The target is a replicative helicase inhibitor G39P N-terminal domain-containing protein.

Target sequence: MNQTEVAKLLTVASAIDNRTVSDEQVIAWHAALRHLPFEVAQEALVRHFRDSTEYLLPGHISKQAKVIRAEQEREARIRRQIEPPRPITLDRPALEAETAQWTAFYRQHPEQRALDAGRVP

Starting nanobody: QVQLQESGGGLVQPGGSLRLSCAASGDISGVISMGWYRQAPGHQRELVAVKFSNGLILYTESVKGRFTISRDNARKMVYLQMNSLKPEDTAVYYCNAEIFGGLSSGNLFYDYWGQGTQVTVSS

The structures and binding effects below, however plausible, are computed rather than measured.

The first mutant makes E98->D and G106->P in the binder's CDR3 (numbering is sequential along each chain). E98 packs against target K8 and forms a salt bridge with it, while G106 has no steady contact. Relative to the starting design, this mutant is predicted to bind better, and it becomes the template for further substitutions. D98 keeps only the salt bridge and P106 gains no partner, so contacts don't explain the improvement; proline may stiffen the loop.

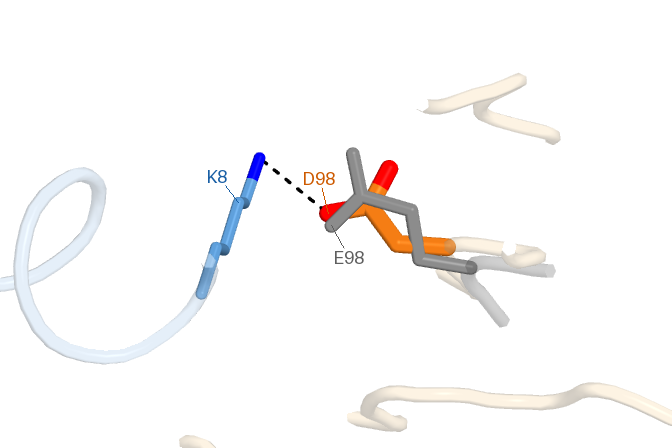
E98->D beside target K8, with the old side chain gray, the new one orange and the target blue. These views use one predicted model apiece and draw its polar contacts as dashes; the text counts only contacts that most of the models share.

Next come L56->I, F109->L and Y110->D. L56 touches target D23, F109 covers target K8, L9, V12, F38 and Q42, and Y110 has no steady partner. Once these are introduced, the predicted interaction weakens, so the template stays. The binder shifts: I56 adds target V21 and S22, L109 keeps only K8 and F38, and D110 grazes target A117 and G118. No single cause can be separated out.

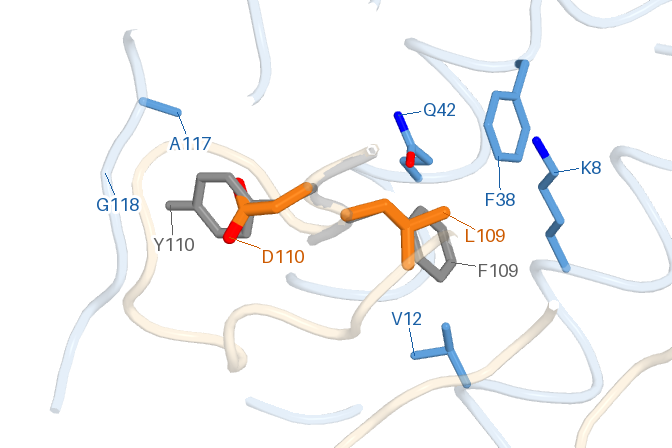
F109->L and Y110->D with target K8, F38, A117 and G118, the old binder overlaid on the new pose.

L56->P and S104->A replace the leucine on target D23 and a serine grazing target R50. This variant is predicted to bind worse and is dropped. P56 meets target V21 and V26, while binder F52 and N54 both lose target T11, suggesting that proline distorts CDR2.

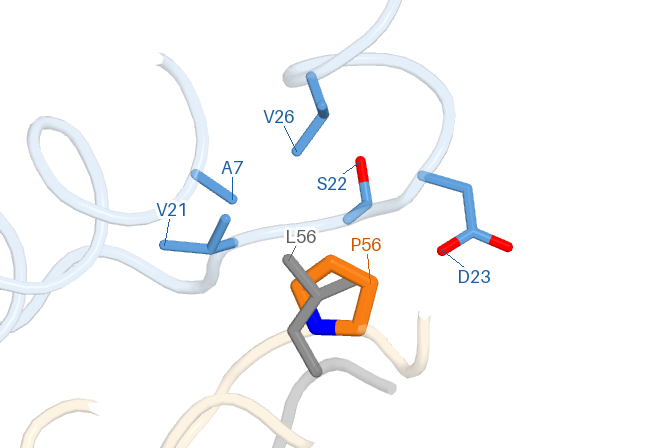
L56->P near target V21, D23 and V26.

F52->V is paired with S104->N. The F52 ring lies across target A7, K8 and T11, whereas S104 only brushes target R50. Relative to the template, this mutant is expected to bind far worse, and no reliable binding arrangement emerges. Valine may be too small to cover that stretch of helix.

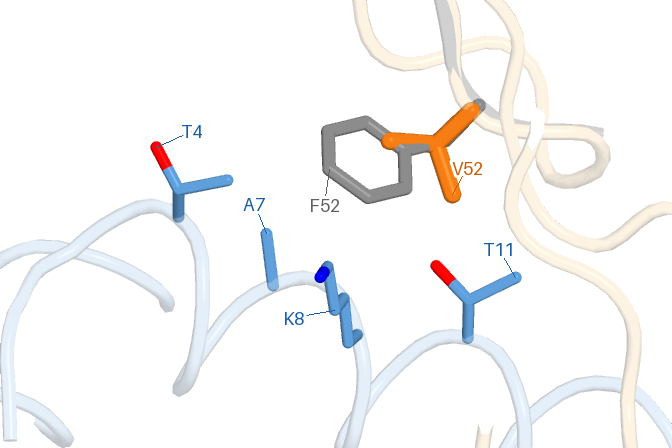
F52->V overlaid on the earlier pose, with target A7, K8 and T11.

N54->V and D98->E follow. N54 hydrogen-bonds to target T11 and also touches target V21; D98 pairs with target K8. With both substitutions, the modelled interaction strengthens, making this the template. V54 still contacts T11 and V21 without the hydrogen bond, and the restored E98 again packs along K8 while pairing with its charge. Either a better nonpolar fit or glutamate's longer reach could be responsible.

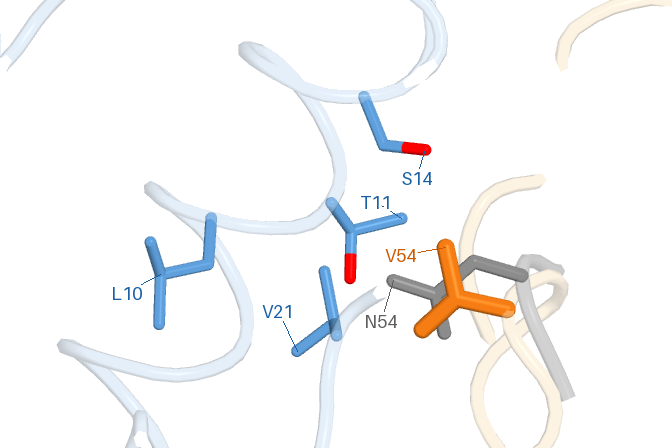
N54->V beside target T11 and V21.

Now take S33->N, L58->F and F109->L. S33 has no steady contact, L58 touches target T4, and F109 touches target K8, V12, F38 and Q42. This variant is expected to bind better, and all three substitutions carry forward. F58 spreads over target Q3, T4 and A7, N33 grazes K8, and L109 retains K8 alone. The ring's broader coverage at 58 is a plausible explanation, though it isn't tested alone.

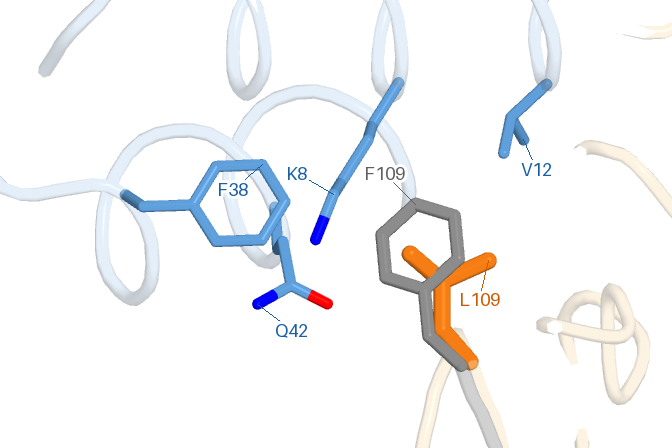
F109->L with target K8, V12, F38 and Q42.

Another mutant combines F52->V, S104->V and L108->I. F52 sits on target A7, K8 and T11, S104 skims target R50, and L108 meets target V12, Q42 and L45. Compared with the template, it is predicted to bind far worse. Its placement is too uncertain to read contacts from, but losing the F52 ring is again a suspect.

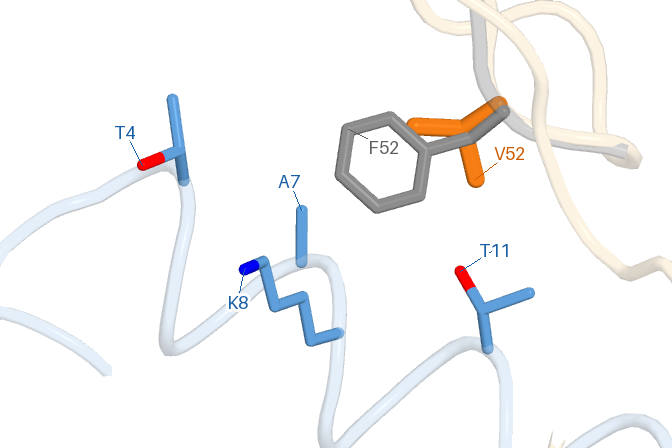
F52->V placed on the earlier pose, near target T4, A7, K8 and T11.

F52->P and S104->T replace that same ring on the target helix and the serine near target R50. Once they are introduced, the predicted interaction weakens sharply, leaving no dependable pose. Threonine is a mild change, so the likelier cause is proline, which removes aromatic surface and constrains the backbone.

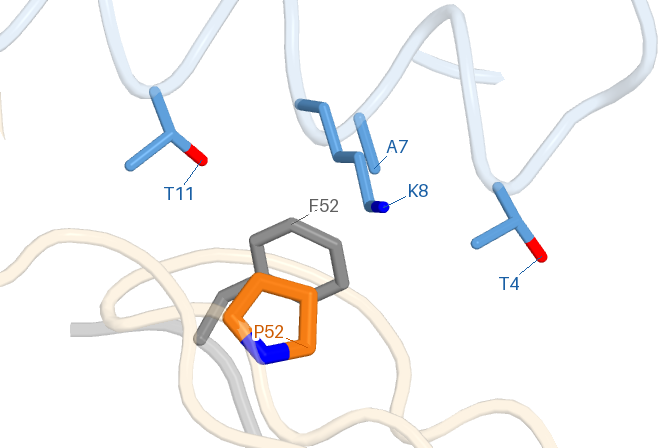
F52->P with target A7, K8 and T11.

F52->W, S104->E and L109->Q revisit those two sites and also alter the leucine touching target K8. For this variant, computed binding is far worse, with no trustworthy pose. Tryptophan may be too bulky for the spot, although the added charge and polarity in CDR3 could also matter.

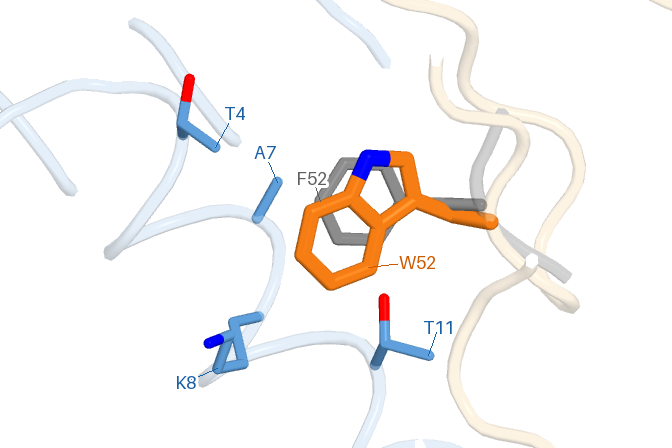
F52->W with target A7, K8 and T11.

F100->Y and L108->A change a ring on target V12 and I16 and a leucine on target V12, Q42 and L45. Relative to the template, this mutant is expected to bind worse. In a shifted pose, Y100 keeps both partners, but A108 only grazes target Q42 and V46. Alanine seems too short to replace leucine's hydrophobic packing.

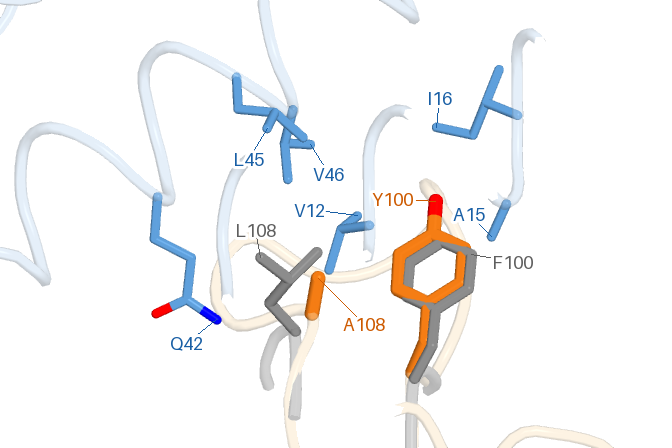
L108->A and F100->Y with target V12, I16, Q42, L45 and V46.

Then come V54->W, F100->N and L103->Y. V54 contacts target T11 and V21, and F100 contacts target V12 and I16. L103 lies against target I16, V46 and F49, with a backbone hydrogen bond to target R50. With these substitutions, the modelled interaction weakens greatly, and no convincing complex forms. Polar asparagine probably suits the nonpolar patch poorly, and the larger rings may crowd their sites.

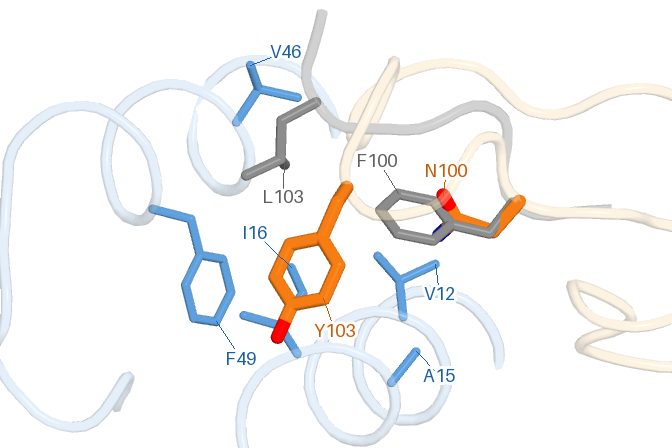
L103->Y and F100->N overlaid on the earlier pose, with target V12, I16, V46 and F49.

V54->N, F58->L and L109->F restore three starting residues. In the template, V54 touches target T11 and V21, F58 target Q3, T4 and A7, and L109 target K8. This variant is predicted to bind far worse. N54 regains its hydrogen bond and F109 its wider reach, but L58 holds only T4, and binder F100 and L108 lose target I16 and V12, respectively. The recovered contacts apparently don't make up for the lost packing.

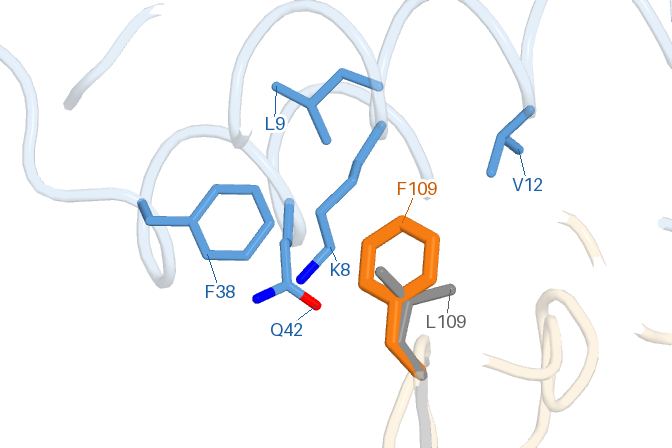
L109->F with target K8, V12, F38 and Q42, the old binder overlaid on the new pose.

N33->W, L56->P and L103->V alter every CDR. N33 grazes target K8, L56 spans target A7, V21, S22 and D23, and L103 engages target I16, V46, F49 and R50. Against the template, this mutant is predicted to bind far worse and cannot be placed reliably. Proline at 56 may again distort CDR2, though extra bulk at 33 or shorter reach at 103 could contribute.

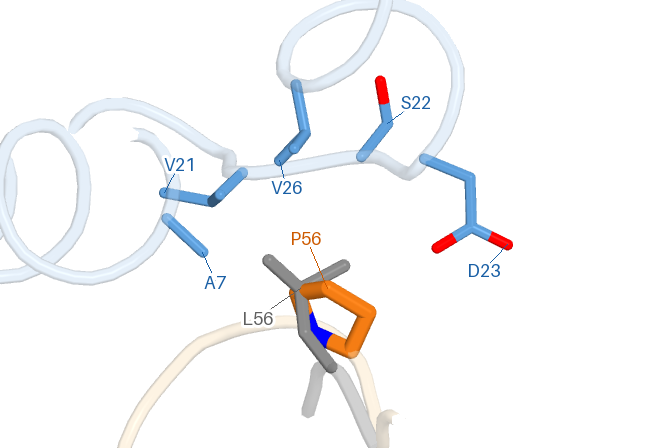
L56->P with target A7, V21, S22 and D23.

F100->I and L108->P change the two residues that share target V12 and between them reach target I16, Q42 and L45. Once both are introduced, the computed interaction weakens substantially. The binder shifts, leaving I100 just brushing target Y106 and P108 without a steady partner. This suggests that the original hydrophobic packing helps hold CDR3 in place.

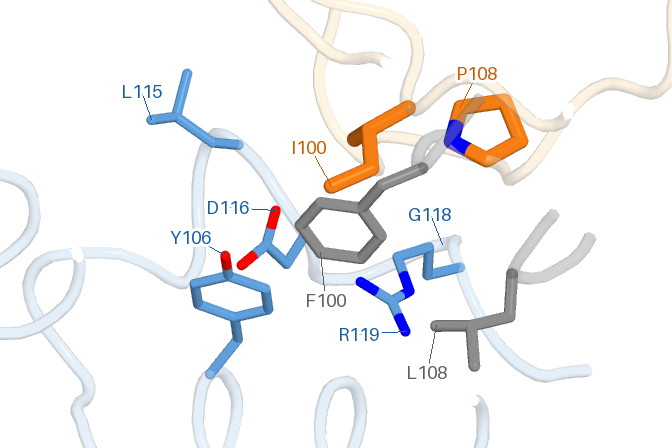
L108->P and F100->I with target Y106, L115 and R119, the old binder overlaid on the new pose.

F52->Y, V54->L and F100->V alter the contacts with target A7, K8 and T11, with T11 and V21, and with V12 and I16, respectively. For this variant, expected binding is far worse, and the pose is unresolved. Tyrosine's hydroxyl may be hard to accommodate, or valine may cover too little at 100; the effects can't be separated.

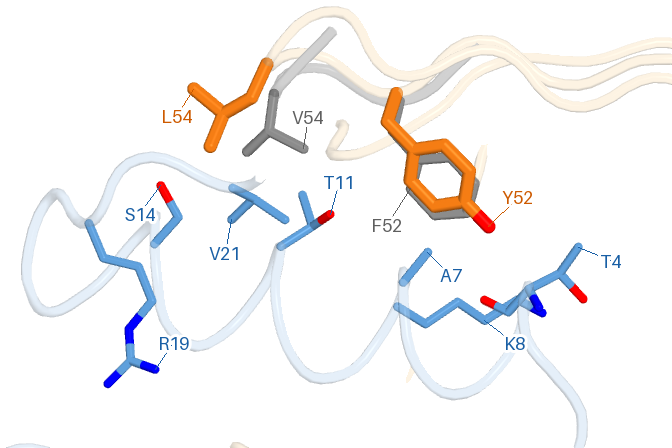
F52->Y and V54->L overlaid on the earlier pose, with target A7, K8, T11 and V21.

V54->P and F58->E replace the valine on target T11 and V21 and the ring on target Q3, T4 and A7. Relative to the template, this mutant is expected to bind far worse. P54 keeps valine's partners, while E58 hydrogen-bonds to T4 but loses Q3 and A7. Binder L56 also loses target A7 and S22. A charged side chain likely substitutes poorly for the ring, and proline may strain the loop.

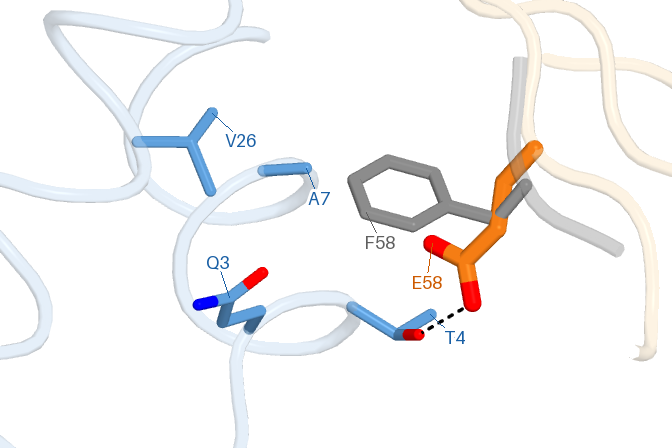
F58->E with target Q3, T4 and A7.

L56->I and L109->E replace one leucine on target A7, V21, S22 and D23 and another on target K8. With both in place, the predicted interaction weakens. I56 trades A7 for target V26, and E109 adds a salt bridge to K8, but binder E98 loses its packing on that lysine. A second acid may simply compete with the first.

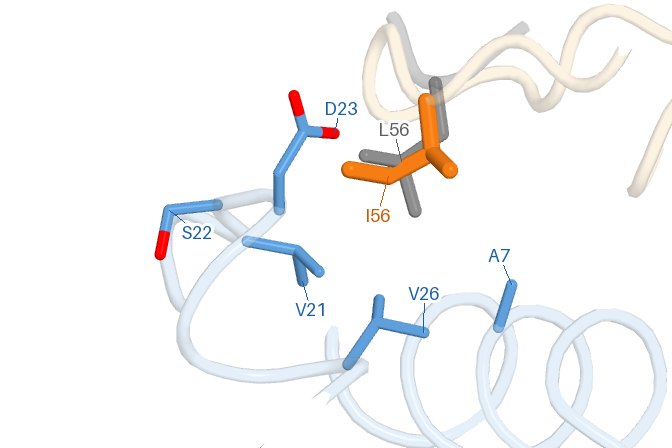
L56->I with target A7, V21, S22, D23 and V26.

The best design is therefore the template carrying S33->N, N54->V, L58->F, G106->P and F109->L, with E98 restored. It is predicted to bind far better than the starting nanobody, through a confidently modelled interface.

Final sequence: QVQLQESGGGLVQPGGSLRLSCAASGDISGVINMGWYRQAPGHQRELVAVKFSVGLIFYTESVKGRFTISRDNARKMVYLQMNSLKPEDTAVYYCNAEIFGGLSSPNLLYDYWGQGTQVTVSS

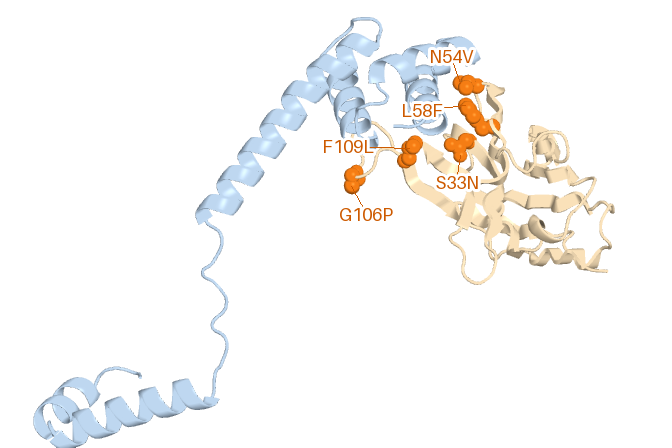
The final complex, with the target pale blue, the binder pale orange and side chains that differ from the start as orange spheres.

For this target, the predictions favor well-fitted hydrophobic side chains around one salt bridge, from binder E98 to target K8. Along the target helix from Q3 to T11, they favor phenylalanines at binder positions 52 and 58, supported by binder I32, with V54 and L56 reaching the target loop around V21. Every mutant replacing F52 is predicted to bind far worse, although each carries other substitutions too.

In CDR3, the predictions favor an aromatic ring at 100 against target V12 and I16, and leucines at 103 and 108 against the target helix bearing Q42, L45, V46 and F49. Leucine suffices at 109. They disfavor combinations that shrink 100, 103 or 108, put proline at contacting positions, or add acids at 58 or 109. An extra hydrogen bond or salt bridge doesn't appear worth the loss of nonpolar packing.